The target is a methyl-accepting chemotaxis protein from Clostridium sp.

Target sequence: METMYDKTSKGSEAVNHVSQIVMDMNSAVSEIGLIKNTINDISEQTNLLALNAAIESSRAGEAGRGFVVVSDAMKKVLNEMNRFNISSDS

Starting binder sequence: SPPKIMKTLSLLKKIEKTQKEIKDLIKEVQKNTDFKKLEKLAKKIDKKVAKLRKLQKKYDKVQSQ

Structure prediction before any mutation:
Amino acid sequence: METMYDKTSKGSEAVNHVSQIVMDMNSAVSEIGLIKNTINDISEQTNLLALNAAIESSRAGEAGRGFVVVSDAMKKVLNEMNRFNISSDS
Amino acid sequence: SPPKIMKTLSLLKKIEKTQKEIKDLIKEVQKNTDFKKLEKLAKKIDKKVAKLRKLQKKYDKVQSQ
Repeated sequence: METMYDKTSKGSEAVNHVSQIVMDMNSAVSEIGLIKNTINDISEQTNLLALNAAIESSRAGEAGRGFVVVSDAMKKVLNEMNRFNISSDS
Repeated sequence: SPPKIMKTLSLLKKIEKTQKEIKDLIKEVQKNTDFKKLEKLAKKIDKKVAKLRKLQKKYDKVQSQ
């Protein structure tokens, strides 16, 4: 009786443990999907911003200088996105 | 390995949150032409990129274990 209770309790704990692992794995797959979608969105936004920066930099004034500064930051964003994409390539 | 998957999930959530913050900052850039505002946004983006780089480095370390 005690041995059967111990085995039942350990079996239930093991099932809970496996269930939690499976839930965490499913959540990780979902997060990777969200990350990949966001990388694609950022890449598209950055390409559009690079075009706008080229246009604005040909104009006299502070807006053109502002877009040049942001363009440098955008290059860093793309570099980090490409690195992560390579590491998670699937 | 349960500890690896838990660390992986935690890092992925932080990476995803940081990427969303960068995405939102880029949208603000597209709405602005004021140099001081654009400069401030670029500094915010730089900080988020640095954070993302650290998170990706931690992610890579966990995956290599």

Every structure and binding effect described here is a computational prediction, not a measurement.

The first trial is K57D, in the binder's second helix, and the predicted effect on binding is a gain. K57 has no stable contact with the target, whereas D57 forms a salt bridge with target R83. Replacing a positive charge with a negative one near this arginine probably explains the gain. K57D enters the running best.

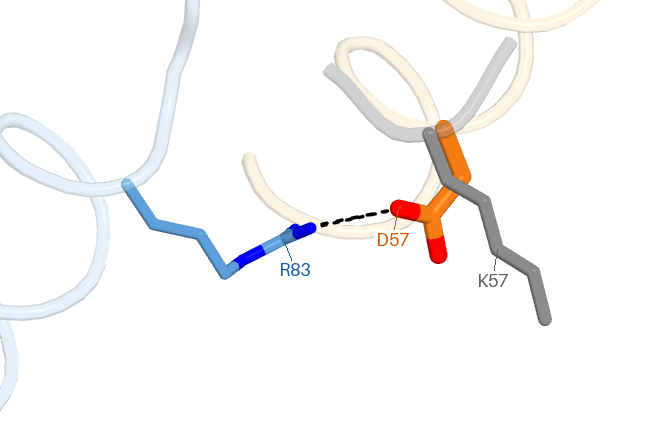
K57D is shown with target R83, the old side chain in gray, the new one in orange and the target in blue. These views use one predicted model apiece and draw its polar contacts as dashes; some don't hold up in repeat predictions, and the text doesn't count them.

Within the binder, L12Q/Q56R greatly decreases predicted affinity. In the running best, L12 of the first helix rests against target A28, E31, I32 and I35, while Q56 lies against target F84 and hydrogen-bonds to the backbone of E80. The variant cannot be placed reliably, so its contacts are unknown. A polar amide on a mostly nonpolar patch and a positive charge near target R83 are both plausible causes, and neither mutation is kept.

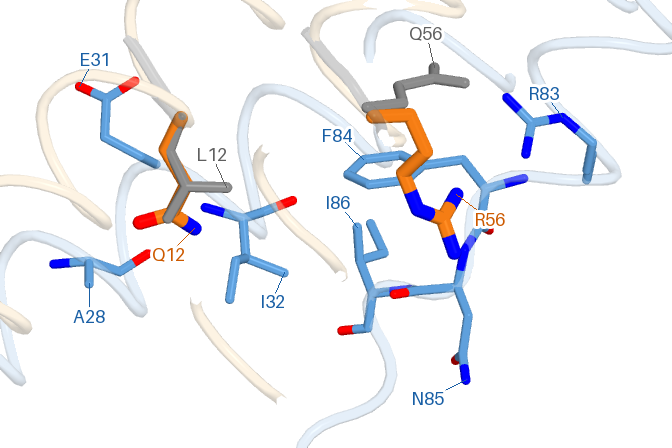
L12Q/Q56R is laid onto the earlier pose, with target A28, E31, I32, R83 and F84.

A42G/Q56E pushes predicted binding upward. Binder A42 sits against target V70, and glycine only grazes V70 and A73. Binder E56 gives up the backbone hydrogen bond but stays against target F84 and forms a salt bridge with R83, at the price of lying near the like-charged E80. That bridge is the likelier source of the gain, although the mutations are not tested separately. Both are carried forward.

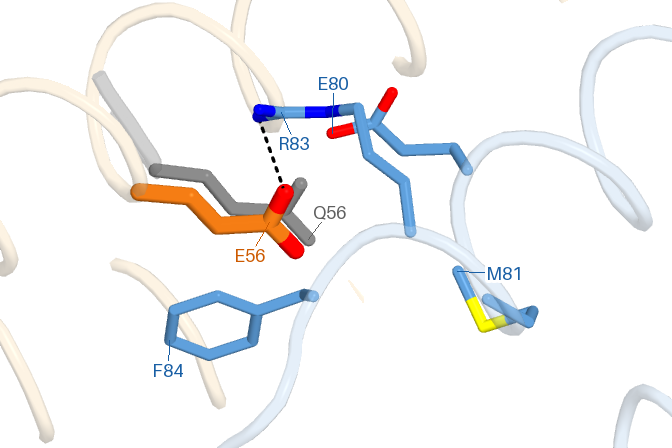
Q56E is shown with target E80, M81, R83 and F84.

After T33S/F35D, predicted affinity is essentially unchanged. Binder position 33, in the loop between the helices, has no lasting target contact with either side chain. At the start of the second helix, F35 leans on target R65 and V69, whereas D35 hydrogen-bonds to the backbone of R65 and G66. Polar contacts seem to serve about as well as the ring, and the running best stands.

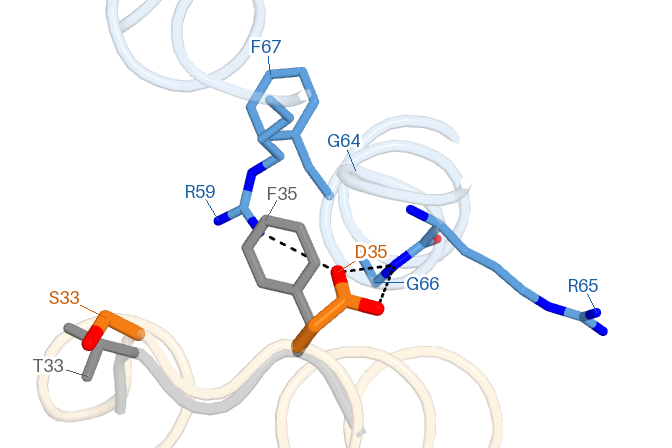
T33S/F35D is shown near target R65, G66 and F67, with the old binder laid onto the new pose.

The prediction for D46V is no appreciable change. Binder D46, midway along the second helix, forms a salt bridge with target K76, and valine replaces this with nonpolar contact against A73 and K76. Either the bridge is worth little or the new packing offsets its loss. D46 is retained.

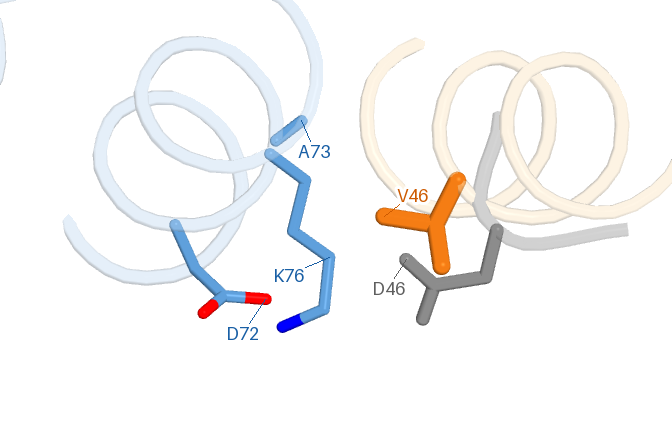
D46V is shown with target D72, A73 and K76.

The L12F/D60P change sharply decreases the binder's computed affinity. F12 keeps the leucine's partners and also reaches target F84, while binder Y59 loses its contact with F84. Near the end of the second helix, proline gives up the faint touch of D60 on that same residue. The larger ring may displace Y59, or proline, which lacks a backbone amide hydrogen, may distort the helix. The causes cannot be separated, and the pair is discarded.

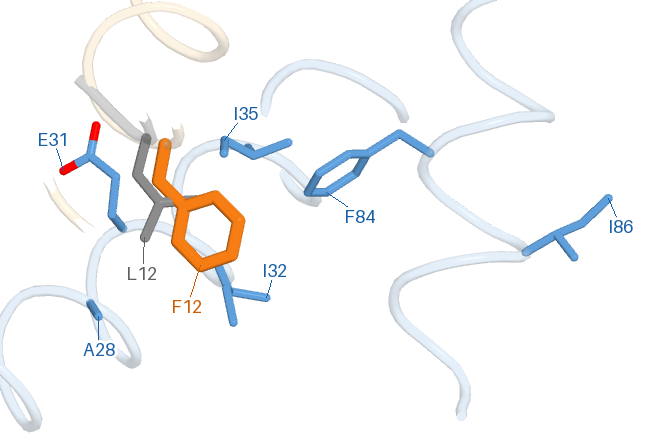
L12F is shown with target A28, E31, I32, I35, F84 and I86.

Y59W pushes modelled binding downward. Binder Y59 lies against target F84 and I86, in the loop beyond the target's helices. Tryptophan keeps F84 and adds a hydrogen bond to S87, but loses I86. Some contacts appear elsewhere, while binder V49, R53 and E56 lose packing against target E80, R83 and F84, respectively. The bulkier ring appears to unsettle this end of the interface, so Y59 stays.

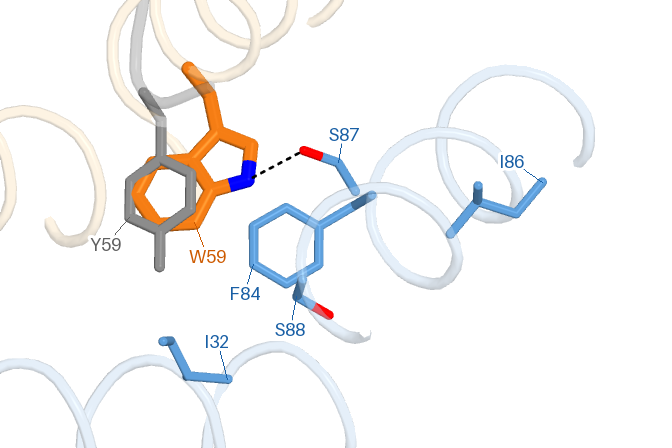
Y59W is shown with target I32, F84, I86 and S87.

With I5L/E16A, both in the first helix, predicted affinity improves. Binder residue 5 keeps target M25 and exchanges D24 for the nonpolar V29. Binder E16 touches target I35 but sits close to the like-charged E31; alanine removes that repulsion and contacts I35 and I39. The pose shifts, and binder L12 and K13 lose their packing against E31. Charge relief and a better nonpolar fit may each contribute, and both mutations join the running best.

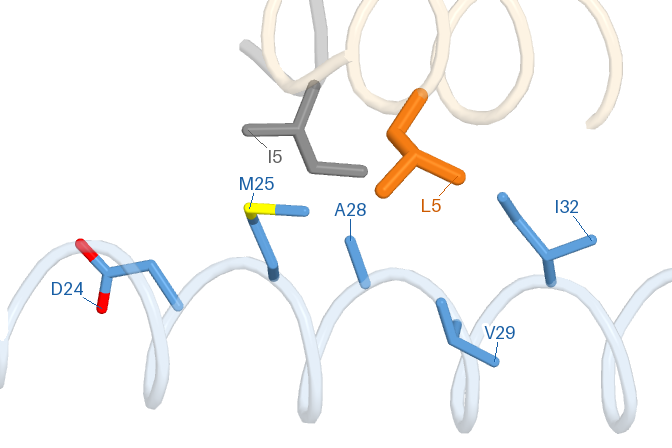
I5L is shown with target D24, M25, A28, V29 and I32.

For D46T, the computed verdict is no real change. Threonine gives up the salt bridge with target K76 and only brushes A73 and K76. The pose also moves, restoring some first-helix contacts with target D24, S27 and E31. Taken with D46V, this suggests that the bridge is dispensable. The running best remains as it is.

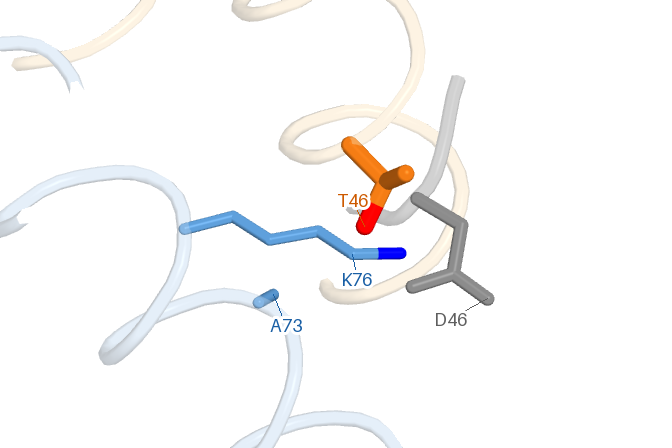
D46T is shown with target A73 and K76.

A16S/E56S lowers the binder's expected affinity. S16 keeps target I39 but loses I35, and brings a hydroxyl to a nonpolar surface. S56 still touches target R83 and F84 but cannot form a salt bridge. Binder D60 now pairs with R83 instead, apparently without making up the difference. Either mutation could account for the loss, and both are dropped.

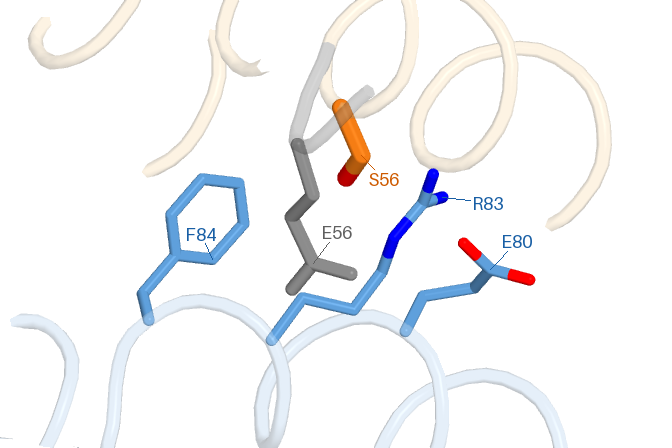
E56S is shown with target E80, R83 and F84.

P2E/E56D moves predicted binding downward. At the binder's N-terminus, P2 hardly reaches target M25, while E2 lies against H17 and I21 and hydrogen-bonds to H17. Binder D56, a methylene shorter than glutamate, loses target F84 and the bridge to R83 yet remains near the negative E80. Position 56 therefore seems to need reach as well as charge, though the second mutation and a shift in pose blur the attribution. The pair is not adopted.

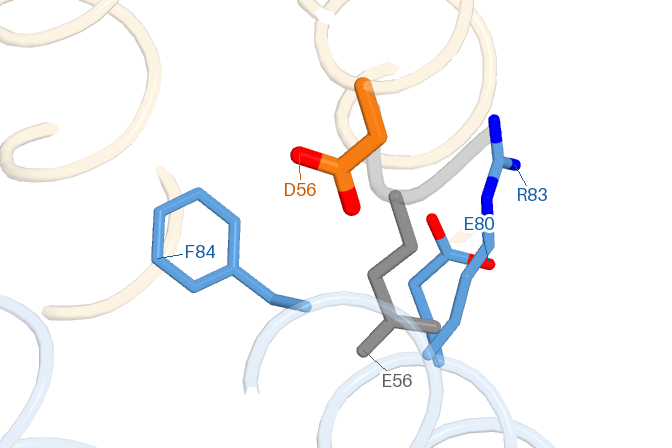
E56D is shown with target E80, R83 and F84.

Modelled affinity after F35D/D60N is about the same. Binder F35 by now only skims target G66; aspartate touches G64 and hydrogen-bonds to the G66 backbone, while binder K43 comes near the like-charged target R65. N60, like D60, makes only marginal contact with target F84. Both positions seem peripheral, and the running best is unchanged.

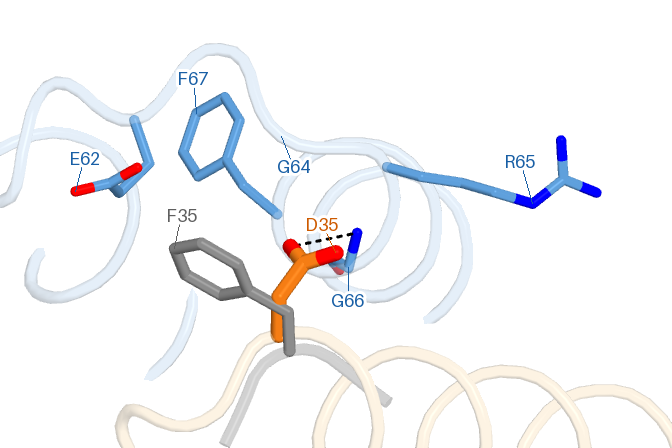
F35D is shown with target G64, R65, G66 and F67.

The prediction for I26L/V29E is a large loss. Late in the first helix, binder I26 nestles among target L49, A50, M74 and V77, and binder V29 meets target V70. No trustworthy pose emerges for the variant. Leucine branches differently from isoleucine and may fit less well, while glutamate puts a charge against a nonpolar partner. The charge is the more obvious suspect, but neither mutation is tested alone, and neither is kept.

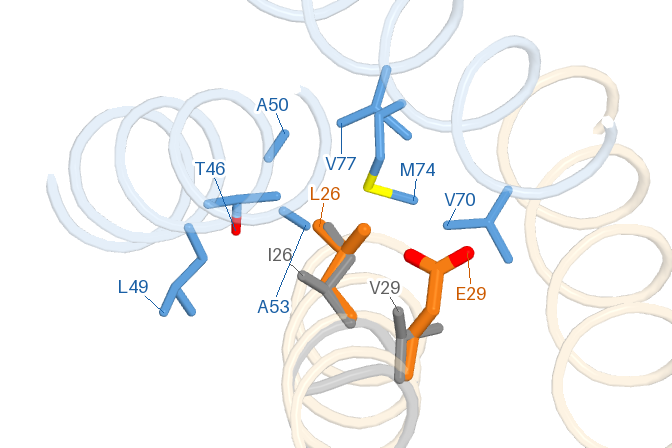
I26L/V29E is laid onto the earlier pose, with target L49, A50, V70, M74 and V77.

F35H/D46Q does not noticeably alter the binder's predicted affinity. H35 grazes target G66 just as phenylalanine does. Q46 trades the salt bridge for hydrogen bonds to target D72 and K76 and lies against A73 and K76. Both positions again appear tolerant, and the running best is retained.

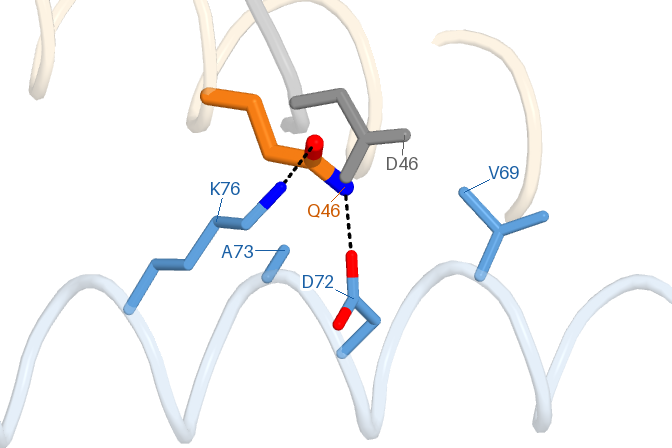
D46Q is shown with target V69, D72, A73 and K76.

Q30M leaves computed binding about where it is. Binder Q30, at the end of the first helix, makes glancing contact with target L49 and N52, and methionine settles more firmly against L49. Added nonpolar contact at this margin seems to bring little, so Q30 stays.

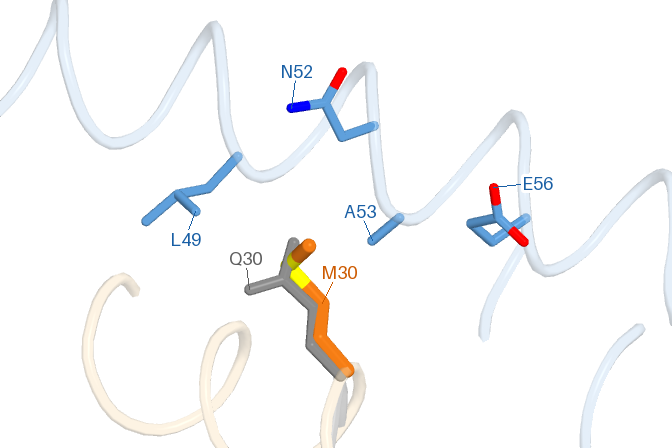
Q30M is shown with target L49, N52, A53 and E56.

After F35D/D46T, expected affinity is effectively unchanged. In place of the ring's light contact with target G66, D35 touches G64 and hydrogen-bonds to the backbone of R65 and G66, with binder K43 again near R65. T46 loses the bridge to target K76 and scarcely meets A73 and K76. This agrees with the earlier trials at both positions, and the pair is not carried forward.

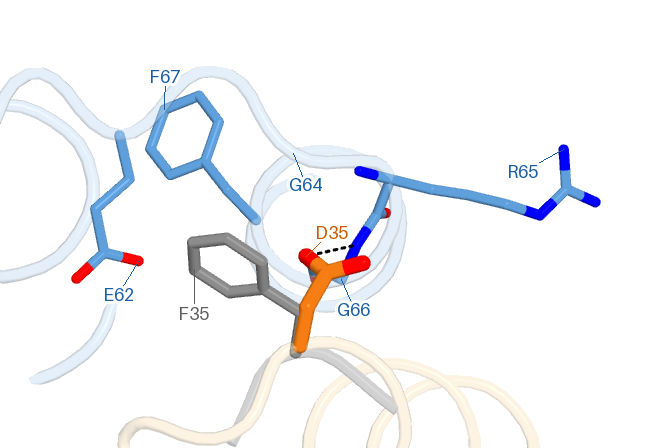
F35D is shown with target G64, R65, G66 and F67.

The best design overall carries I5L/E16A/A42G/Q56E/K57D. It is predicted to bind far better than the starting binder, and its interface is modelled with confidence.

Final binder sequence: SPPKLMKTLSLLKKIAKTQKEIKDLIKEVQKNTDFKKLEKLGKKIDKKVAKLRKLEDKYDKVQSQ

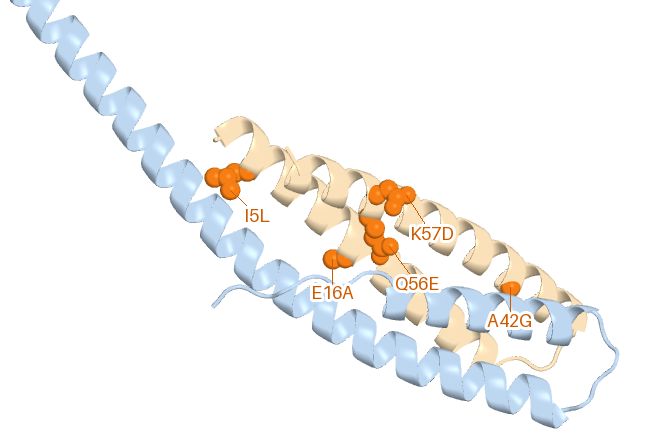
The final complex is shown with the target in pale blue, the binder in pale orange and the side chains that differ from the start as orange spheres.

The predictions favor a binder that lays well-fitted nonpolar side chains along the target's helices. In the final model, binder L5 meets target M25 and V29, binder L12 and A16 cover I35 and I39, and binder I26 and V29 engage the surface formed by L49, A50, V70, M74 and V77. Leucine at 12, isoleucine at 26 and valine at 29 are the safest choices, since every variant altering them is predicted to bind far worse, though always with a second mutation present. Position 16 seems best kept small and nonpolar.

Around target R83, the predictions favor negative charge: aspartate at binder position 57 and, on less direct evidence, glutamate at 56, which is long enough to reach both R83 and F84. Tyrosine at 59 suits target F84 and I86 better than tryptophan. Binder positions 30, 33, 35 and 46 accept the substitutions tried without predicted gain. The features to avoid are polar or charged groups on the nonpolar patches, extra bulk near target F84, a short or positive side chain at 56, and probably proline within the second helix.